# Fitting a minibinder to a TetR-type protein

The target, an HTH tetR-type domain-containing protein from Actinomycetes, presents a mostly helical site where leucines, alanines and aromatic rings lie among charged and polar side chains. A binder has to cover the nonpolar surface without stranding polar groups away from water or a partner. The structures here are computed, and every verdict on binding comes from a prediction about the interface, with nothing measured.

Target sequence: MTSRNAAATRQRILEHAQRQFAQHGYAAVTVKGVADAAGVSPNLITRYFGGKDGLFLAATQVEIPVADSFDGDRSALGSRLAASIVQRWFGAPGEDPLLALQRAAGERPEAAEALATFLDTNSLEPLHRYLRDSGLDDADARSRAAAIDAFVLGVSTRRRILRSELGDPADLQAWLSATIQRLADG

Starting 66-residue minibinder: MSDDKMLMVLINVFLARNWIKHYAKSDDPEKREAARSSYEKALKTLRDNGLEEAAEELEELYRENS

A model of the two together, with the target as the first chain:
């Protein structure tokens, strides 16, 4: 099996695993069930991932959510952030590890800490720096960054935890874009 | 592995990856040490739970960023 063919097969297994873990939770998913869905031998899953637990960790791999969104003009920040958010929430199958932490944060202090640390370092601090570098004074940049951060987390809670209807992904993206842009503009 | 243990493994690895990517090459020695400490804790957690493939991936990430 060539390296390209092995990588494609690994990815197909991973995509099936992501859907099953997201739909049924960690406990209900089996290596055999994923193997059957992906059309492969269970031995191949053990070989690539070391078993169910390794498969789960791979399936919850963290993507860098917004780094590219801070490369460009502030007048289009809302559209860039909204596209990145919708891609992360709806573009890949499976469980988003940030969503798993968000669910756990109410009961587990270490999950709350992990989520807060991630959002501070990958979203809030870079957004604050971006807005300041775009010409805002420090206090104003901080206030707008905090507002955008809180808004996105609240929408994530409404749509992804509470499962409220906020439209299809395209409608949600347009609304996120417009609202984030208004917050960025003051 | 129990759901509680799996969540703790996920939390430790998630924190370590974030610290490594942001701070393993930091000019701030306290942040570099925190990244190293988080990495070592996560690596031990992975190996204690038999997750060797994930441990190797974390080692490669640390090597690439330190």

The binder meets the target mainly through helix 1, with further contacts from helix 3 and loops. Each design is compared with the baseline, the best sequence so far.

## Design 1: M1->I

With M1->I, predicted binding is unchanged. Isoleucine rests against target D53 as methionine does, while binder M8 loses contact with target R108. The binder's terminal loop seems to accept either side chain, and the baseline keeps M1.

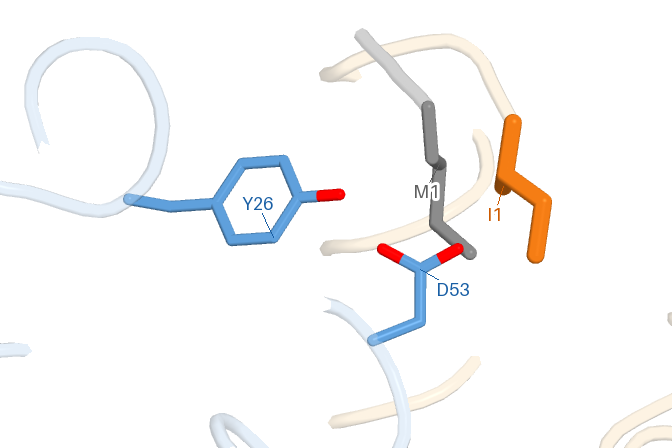
M1->I beside target Y26 and D53, with the old side chain gray, the new one orange and target residues blue. These views use one predicted model apiece and draw its polar contacts as dashes; only those that persist from model to model count as bonds in the text.

## Design 2: E57->V

E57->V leaves predicted binding about the same. Valine gives up the salt bridge from helix 3 to target R10 and finds no lasting partner. Elsewhere, contacts rearrange, with binder I11 trading target E110 and A111 for A100. Either the bridge contributes little or the new contacts offset its loss. E57 stays.

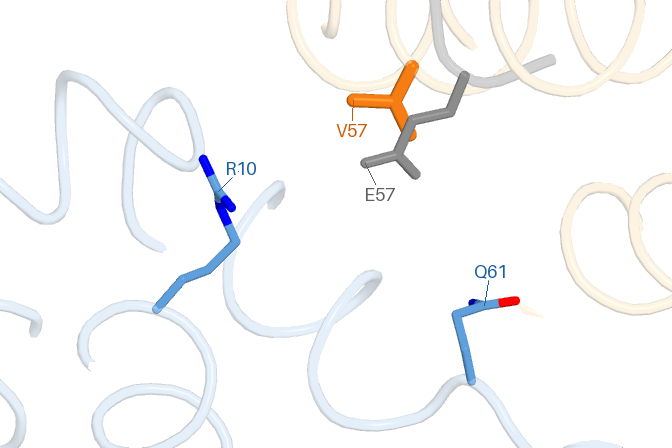
E57->V with target R10 and Q61.

## Design 3: D3->R/M6->D

D3->R/M6->D is predicted to destabilize the complex. In the baseline, binder D3 only grazes target Y26, while binder M6 lies against target D53 and F56. The variant cannot be placed reliably, so its contacts are unknown. Aspartate between an acid and an aromatic ring is a plausible liability, but the arginine may also matter. Neither is kept.

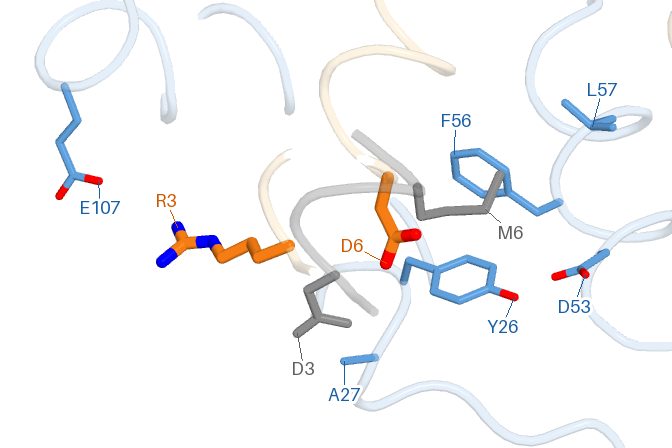
D3->R/M6->D with target Y26, A27, D53, F56, L57 and E107.

## Design 4: E57->R

For E57->R, predicted binding holds level. The salt bridge to target R10 gives way to neighbouring positive charges, and binder E53 loses contact with target F49. Since both removing and reversing the charge are tolerated, the bridge probably adds little. The baseline stands.

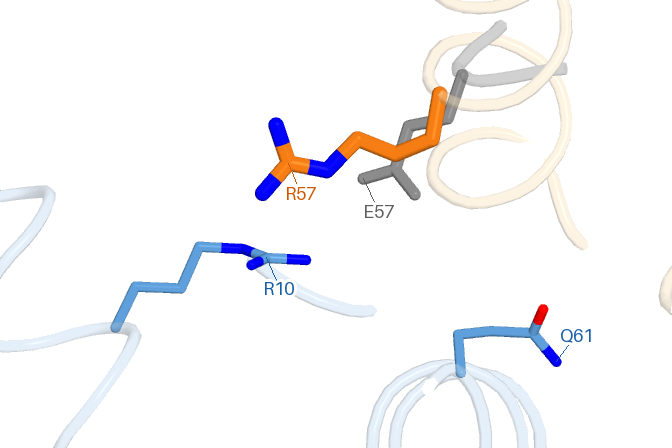
E57->R with target R10 and Q61.

## Design 5: D3->L/D4->R

The D3->L/D4->R design is predicted to bind more weakly, and its placement is uncertain. Binder D4 forms a salt bridge with target R108 in the baseline, so arginine could turn attraction into repulsion. Losing acids near the start of helix 1 may also unsettle that helix. The mutations' effects cannot be separated, and both are dropped.

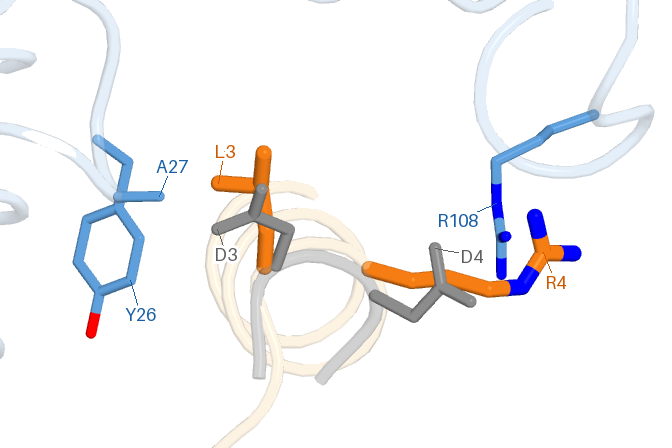
D3->L/D4->R laid onto the earlier design's pose, with target Y26, A27 and R108.

## Design 6: M6->D/V9->I

M6->D/V9->I reduces predicted binding. Binder M6 normally meets target D53 and F56, and binder V9 meets target L57, but this variant yields no dependable arrangement. Its overlap with design 3 casts suspicion on the aspartate, though M6->D is not isolated. The baseline is retained.

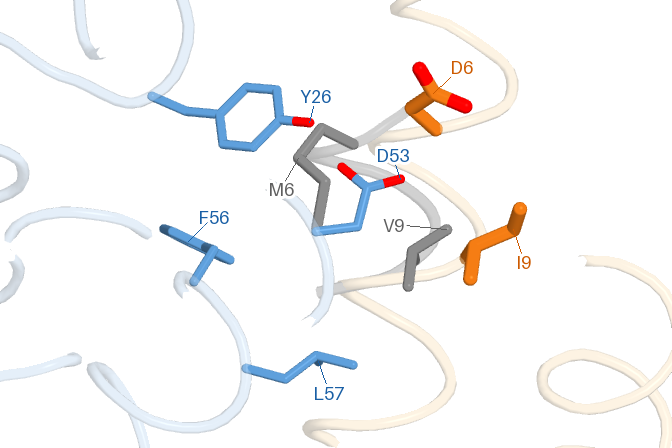
M6->D/V9->I with target Y26, D53, F56 and L57.

## Design 7: L10->W

With L10->W, predicted binding is greatly improved. Leucine at this helix 1 position only brushes target L57 and T60. Tryptophan settles against target F56, L57, T60, V62, P97 and L101 and hydrogen-bonds to T60. The indole appears to fill a largely nonpolar pocket that leucine leaves open, with its NH suited to the polar threonine.

Elsewhere, binder Y23 gains a hydrogen bond to target E125, while binder M8 and F14 lose target R108 and P97, respectively. W10 enters the baseline.

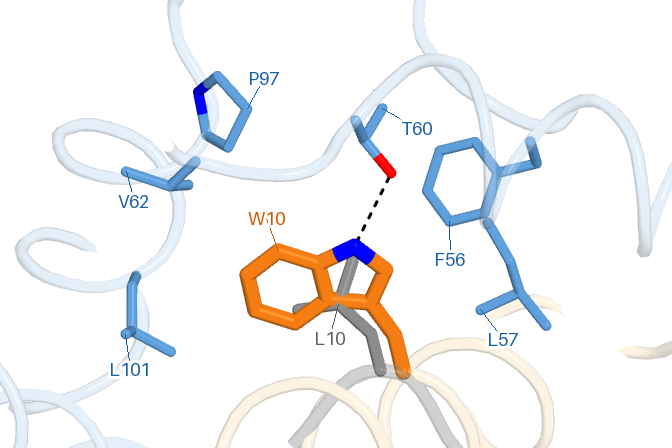
L10->W among target F56, L57, T60, V62, P97 and L101.

## Design 8: L15->I/E53->I

L15->I/E53->I is expected to hurt binding severely. At binder position 15, isoleucine keeps target A114 but loses T117; at position 53, it still touches target F49. Branching close to the backbone may fit helix 1 poorly, although the lost charge on helix 3 could contribute. Neither mutation is carried forward.

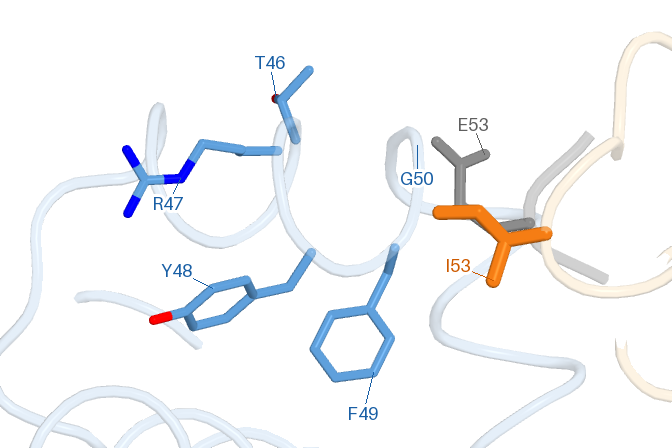
E53->I with target T46, R47, Y48, F49 and G50.

## Design 9: L7->M/N18->S

Predicted binding is sharply reduced by L7->M/N18->S. In the baseline, binder L7 leans on target R108, and binder N18 hydrogen-bonds to target T121 and N122. Serine may be too short to replace that amide, but paired mutations and an unreliable pose leave this a conjecture. L7 and N18 remain.

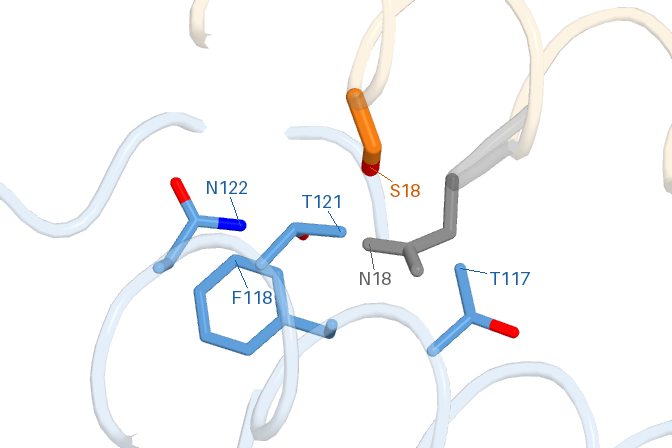
N18->S with target T117, F118, T121 and N122.

## Design 10: E53->I/A54->Q

E53->I/A54->Q is predicted to destabilize the complex. Isoleucine preserves the contact with target F49. Where alanine scarcely reaches target L57, glutamine touches target G54 and L57 and hydrogen-bonds to the F49 backbone. Binder R17, however, loses target Q61. The added contacts on helix 3 do not explain the decline, and the pair is set aside.

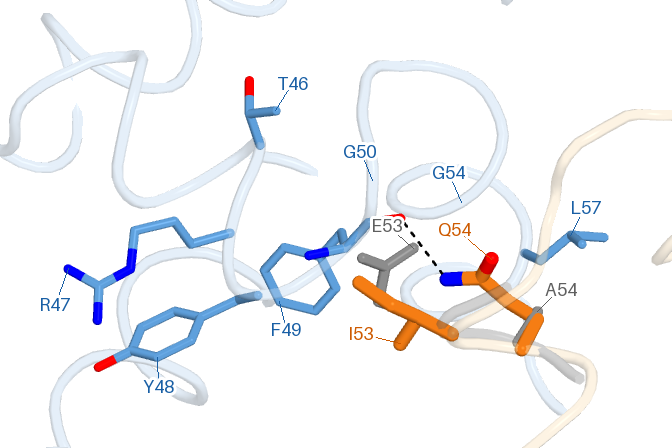
E53->I/A54->Q with target residues including F49, G50, G54 and L57.

## Design 11: L15->T

The L15->T design is predicted to bind far more weakly. Threonine exchanges leucine's contacts with target A114 and T117 for a hydrogen bond to target N122. The binder shifts, and its W10 loses target L101. A small, polar, beta-branched residue apparently cannot hold helix 1 in the same position, so L15 stays.

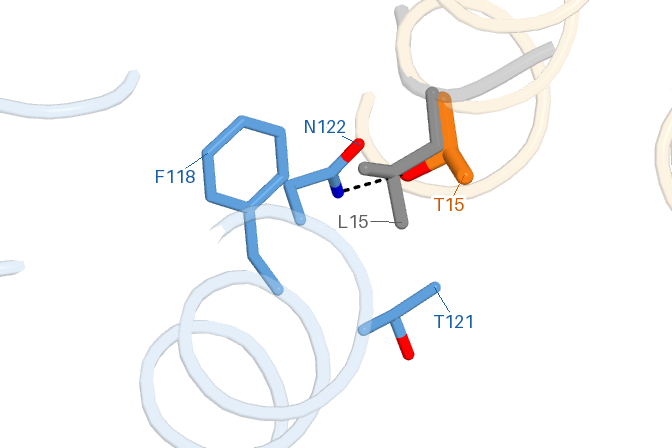
L15->T with target F118, T121 and N122, the old binder laid onto the new pose.

## Design 12: I11->F

I11->F strongly reduces predicted binding. Phenylalanine retains target L101, E110 and A111 and adds A104, so the contacts offer no clear explanation. The rigid ring may crowd a space that suits isoleucine. The baseline keeps I11.

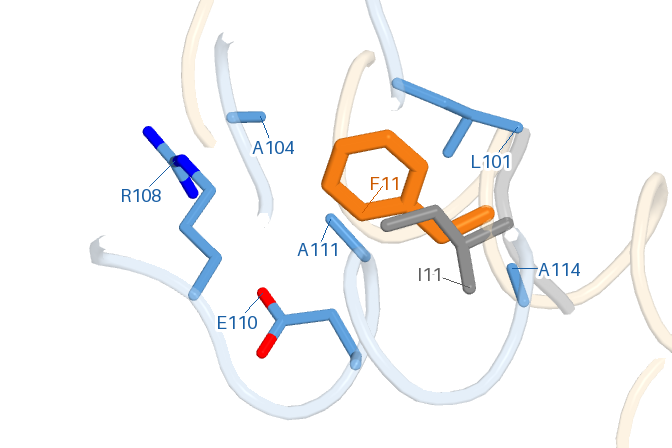
I11->F with target L101, A104, R108, E110, A111 and A114.

## Design 13: Y23->H/E57->L

Y23->H/E57->L is predicted to destabilize the complex greatly. Histidine stays against target T121 but lacks tyrosine's hydrogen bond to target E125. Leucine swaps the salt bridge with target R10 for contact with target L57. The pose moves, separating binder M1 and M6 from target D53. Earlier tolerance at binder position 57 points toward histidine as the cause, but leucine's new contact could also drive the shift. Both are discarded.

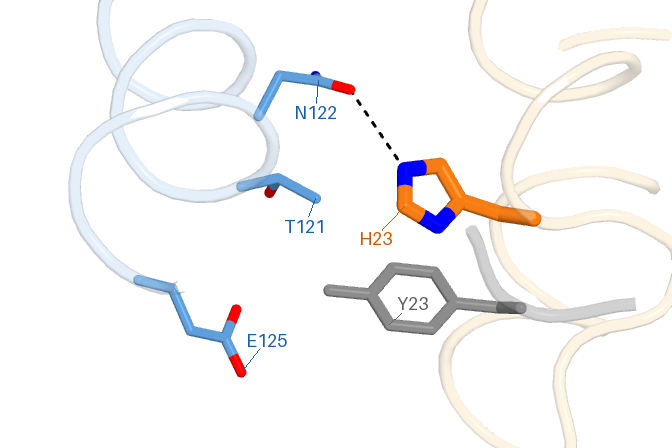
Y23->H with target T121, N122 and E125.

## Design 14: L51->F

L51->F is expected to hurt binding badly. This loop residue still touches target D53, but binder M1 loses target Y26 and D53, and binder E53 loses target F49. The larger ring may displace nearby parts of the interface without gaining a partner of its own. L51 is retained.

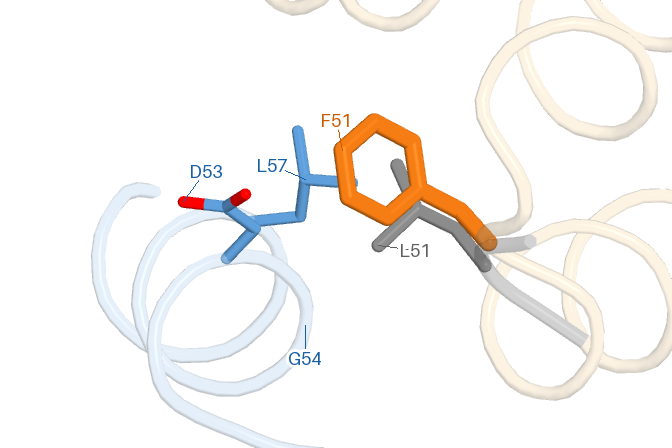
L51->F with target D53, G54 and L57.

## Design 15: D3->E/F14->I

The D3->E/F14->I design is predicted to bind more tightly. The longer glutamate rests on target Y26, which aspartate only skims. Isoleucine keeps target V62 and L101 while giving up L98, A114 and F118.

Binder W10 gains target A100 and a hydrogen bond to the T60 backbone. Binder M8 regains target R108, although binder I11 loses target L101. A smaller neighbour one helical turn away may let the tryptophan seat better, but neither mutation can take the credit alone. Both join the baseline.

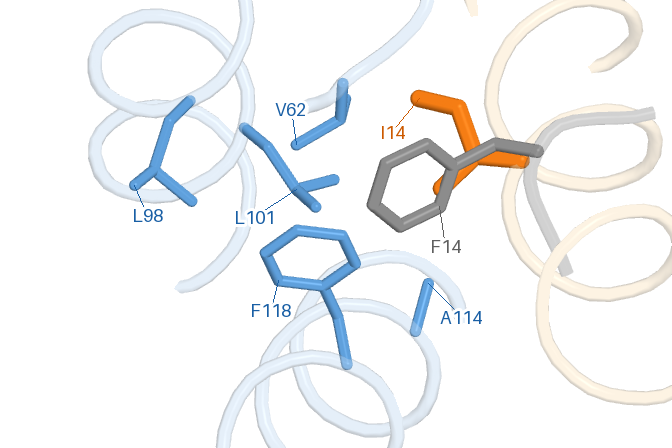
F14->I with target V62, L98, L101, A114 and F118.

## Design 16: L7->W

With L7->W, predicted binding is reduced. Tryptophan keeps target R108 and adds A104, while binder M8 loses its own contact with R108. The extra bulk may compete with a neighbouring side chain for the same surface. The baseline keeps L7.

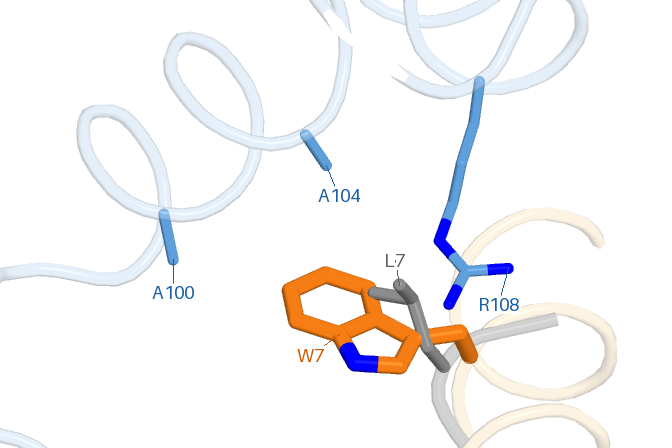
L7->W with target A100, A104 and R108.

## Design 17: L15->Y

L15->Y makes no appreciable difference to predicted binding. Tyrosine retains target A114, loses T117, and both touches and hydrogen-bonds to target E113. The exchange seems roughly even. Like leucine, and unlike threonine or isoleucine, tyrosine has no beta branch, which may be what this position prefers. L15 stays.

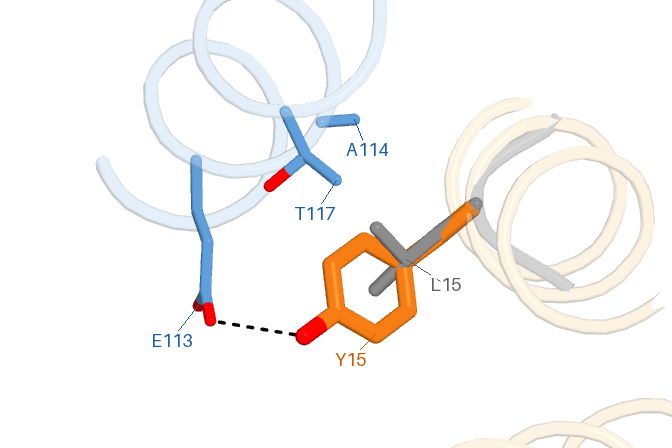
L15->Y with target E113, A114 and T117.

## Final design: D3->E/L10->W/F14->I

Design 15 is the best overall and is predicted to bind far more tightly than the start, with a confidently modelled interface.

Final sequence: MSEDKMLMVWINVILARNWIKHYAKSDDPEKREAARSSYEKALKTLRDNGLEEAAEELEELYRENS

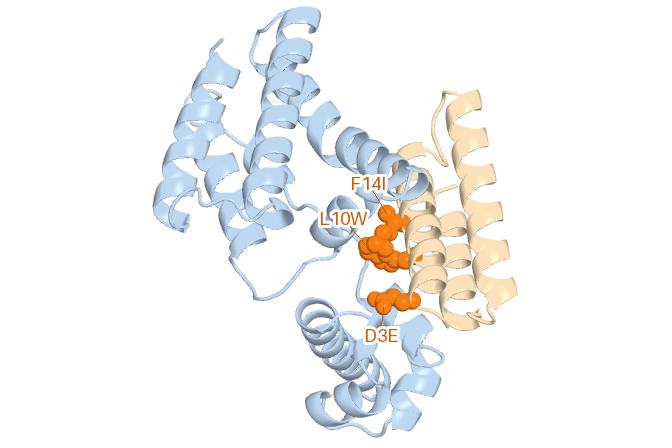
The whole final complex, with the target pale blue, the binder pale orange and the side chains of D3->E/L10->W/F14->I as orange spheres.

## What this target wants from a binder

The predictions favor an interface carried by helix 1 and anchored by tryptophan at binder position 10, which fills the space among target F56, L57, P97 and L101 and hydrogen-bonds to T60. Around it, they favor medium-sized aliphatic side chains at binder positions 7 and 11 and at loop position 51, with leucine or tyrosine at position 15 over target A114. Binder E3 and I14 are favored as a pair.

More tentatively, because the evidence comes from paired mutations, the predictions support keeping the binder's acidic D4 opposite target R108, its nonpolar M6 against target F56, and its N18 amide and Y23 ring near target T121. They likewise lean toward glutamate over isoleucine at binder position 53, whereas charge at position 57 appears dispensable.

The predictions argue against threonine at binder position 15 and against aromatic bulk at positions 7, 11 and 51. A larger side chain seems to pay off where a pocket has room for it, and added contacts alone are a poor guide to predicted binding.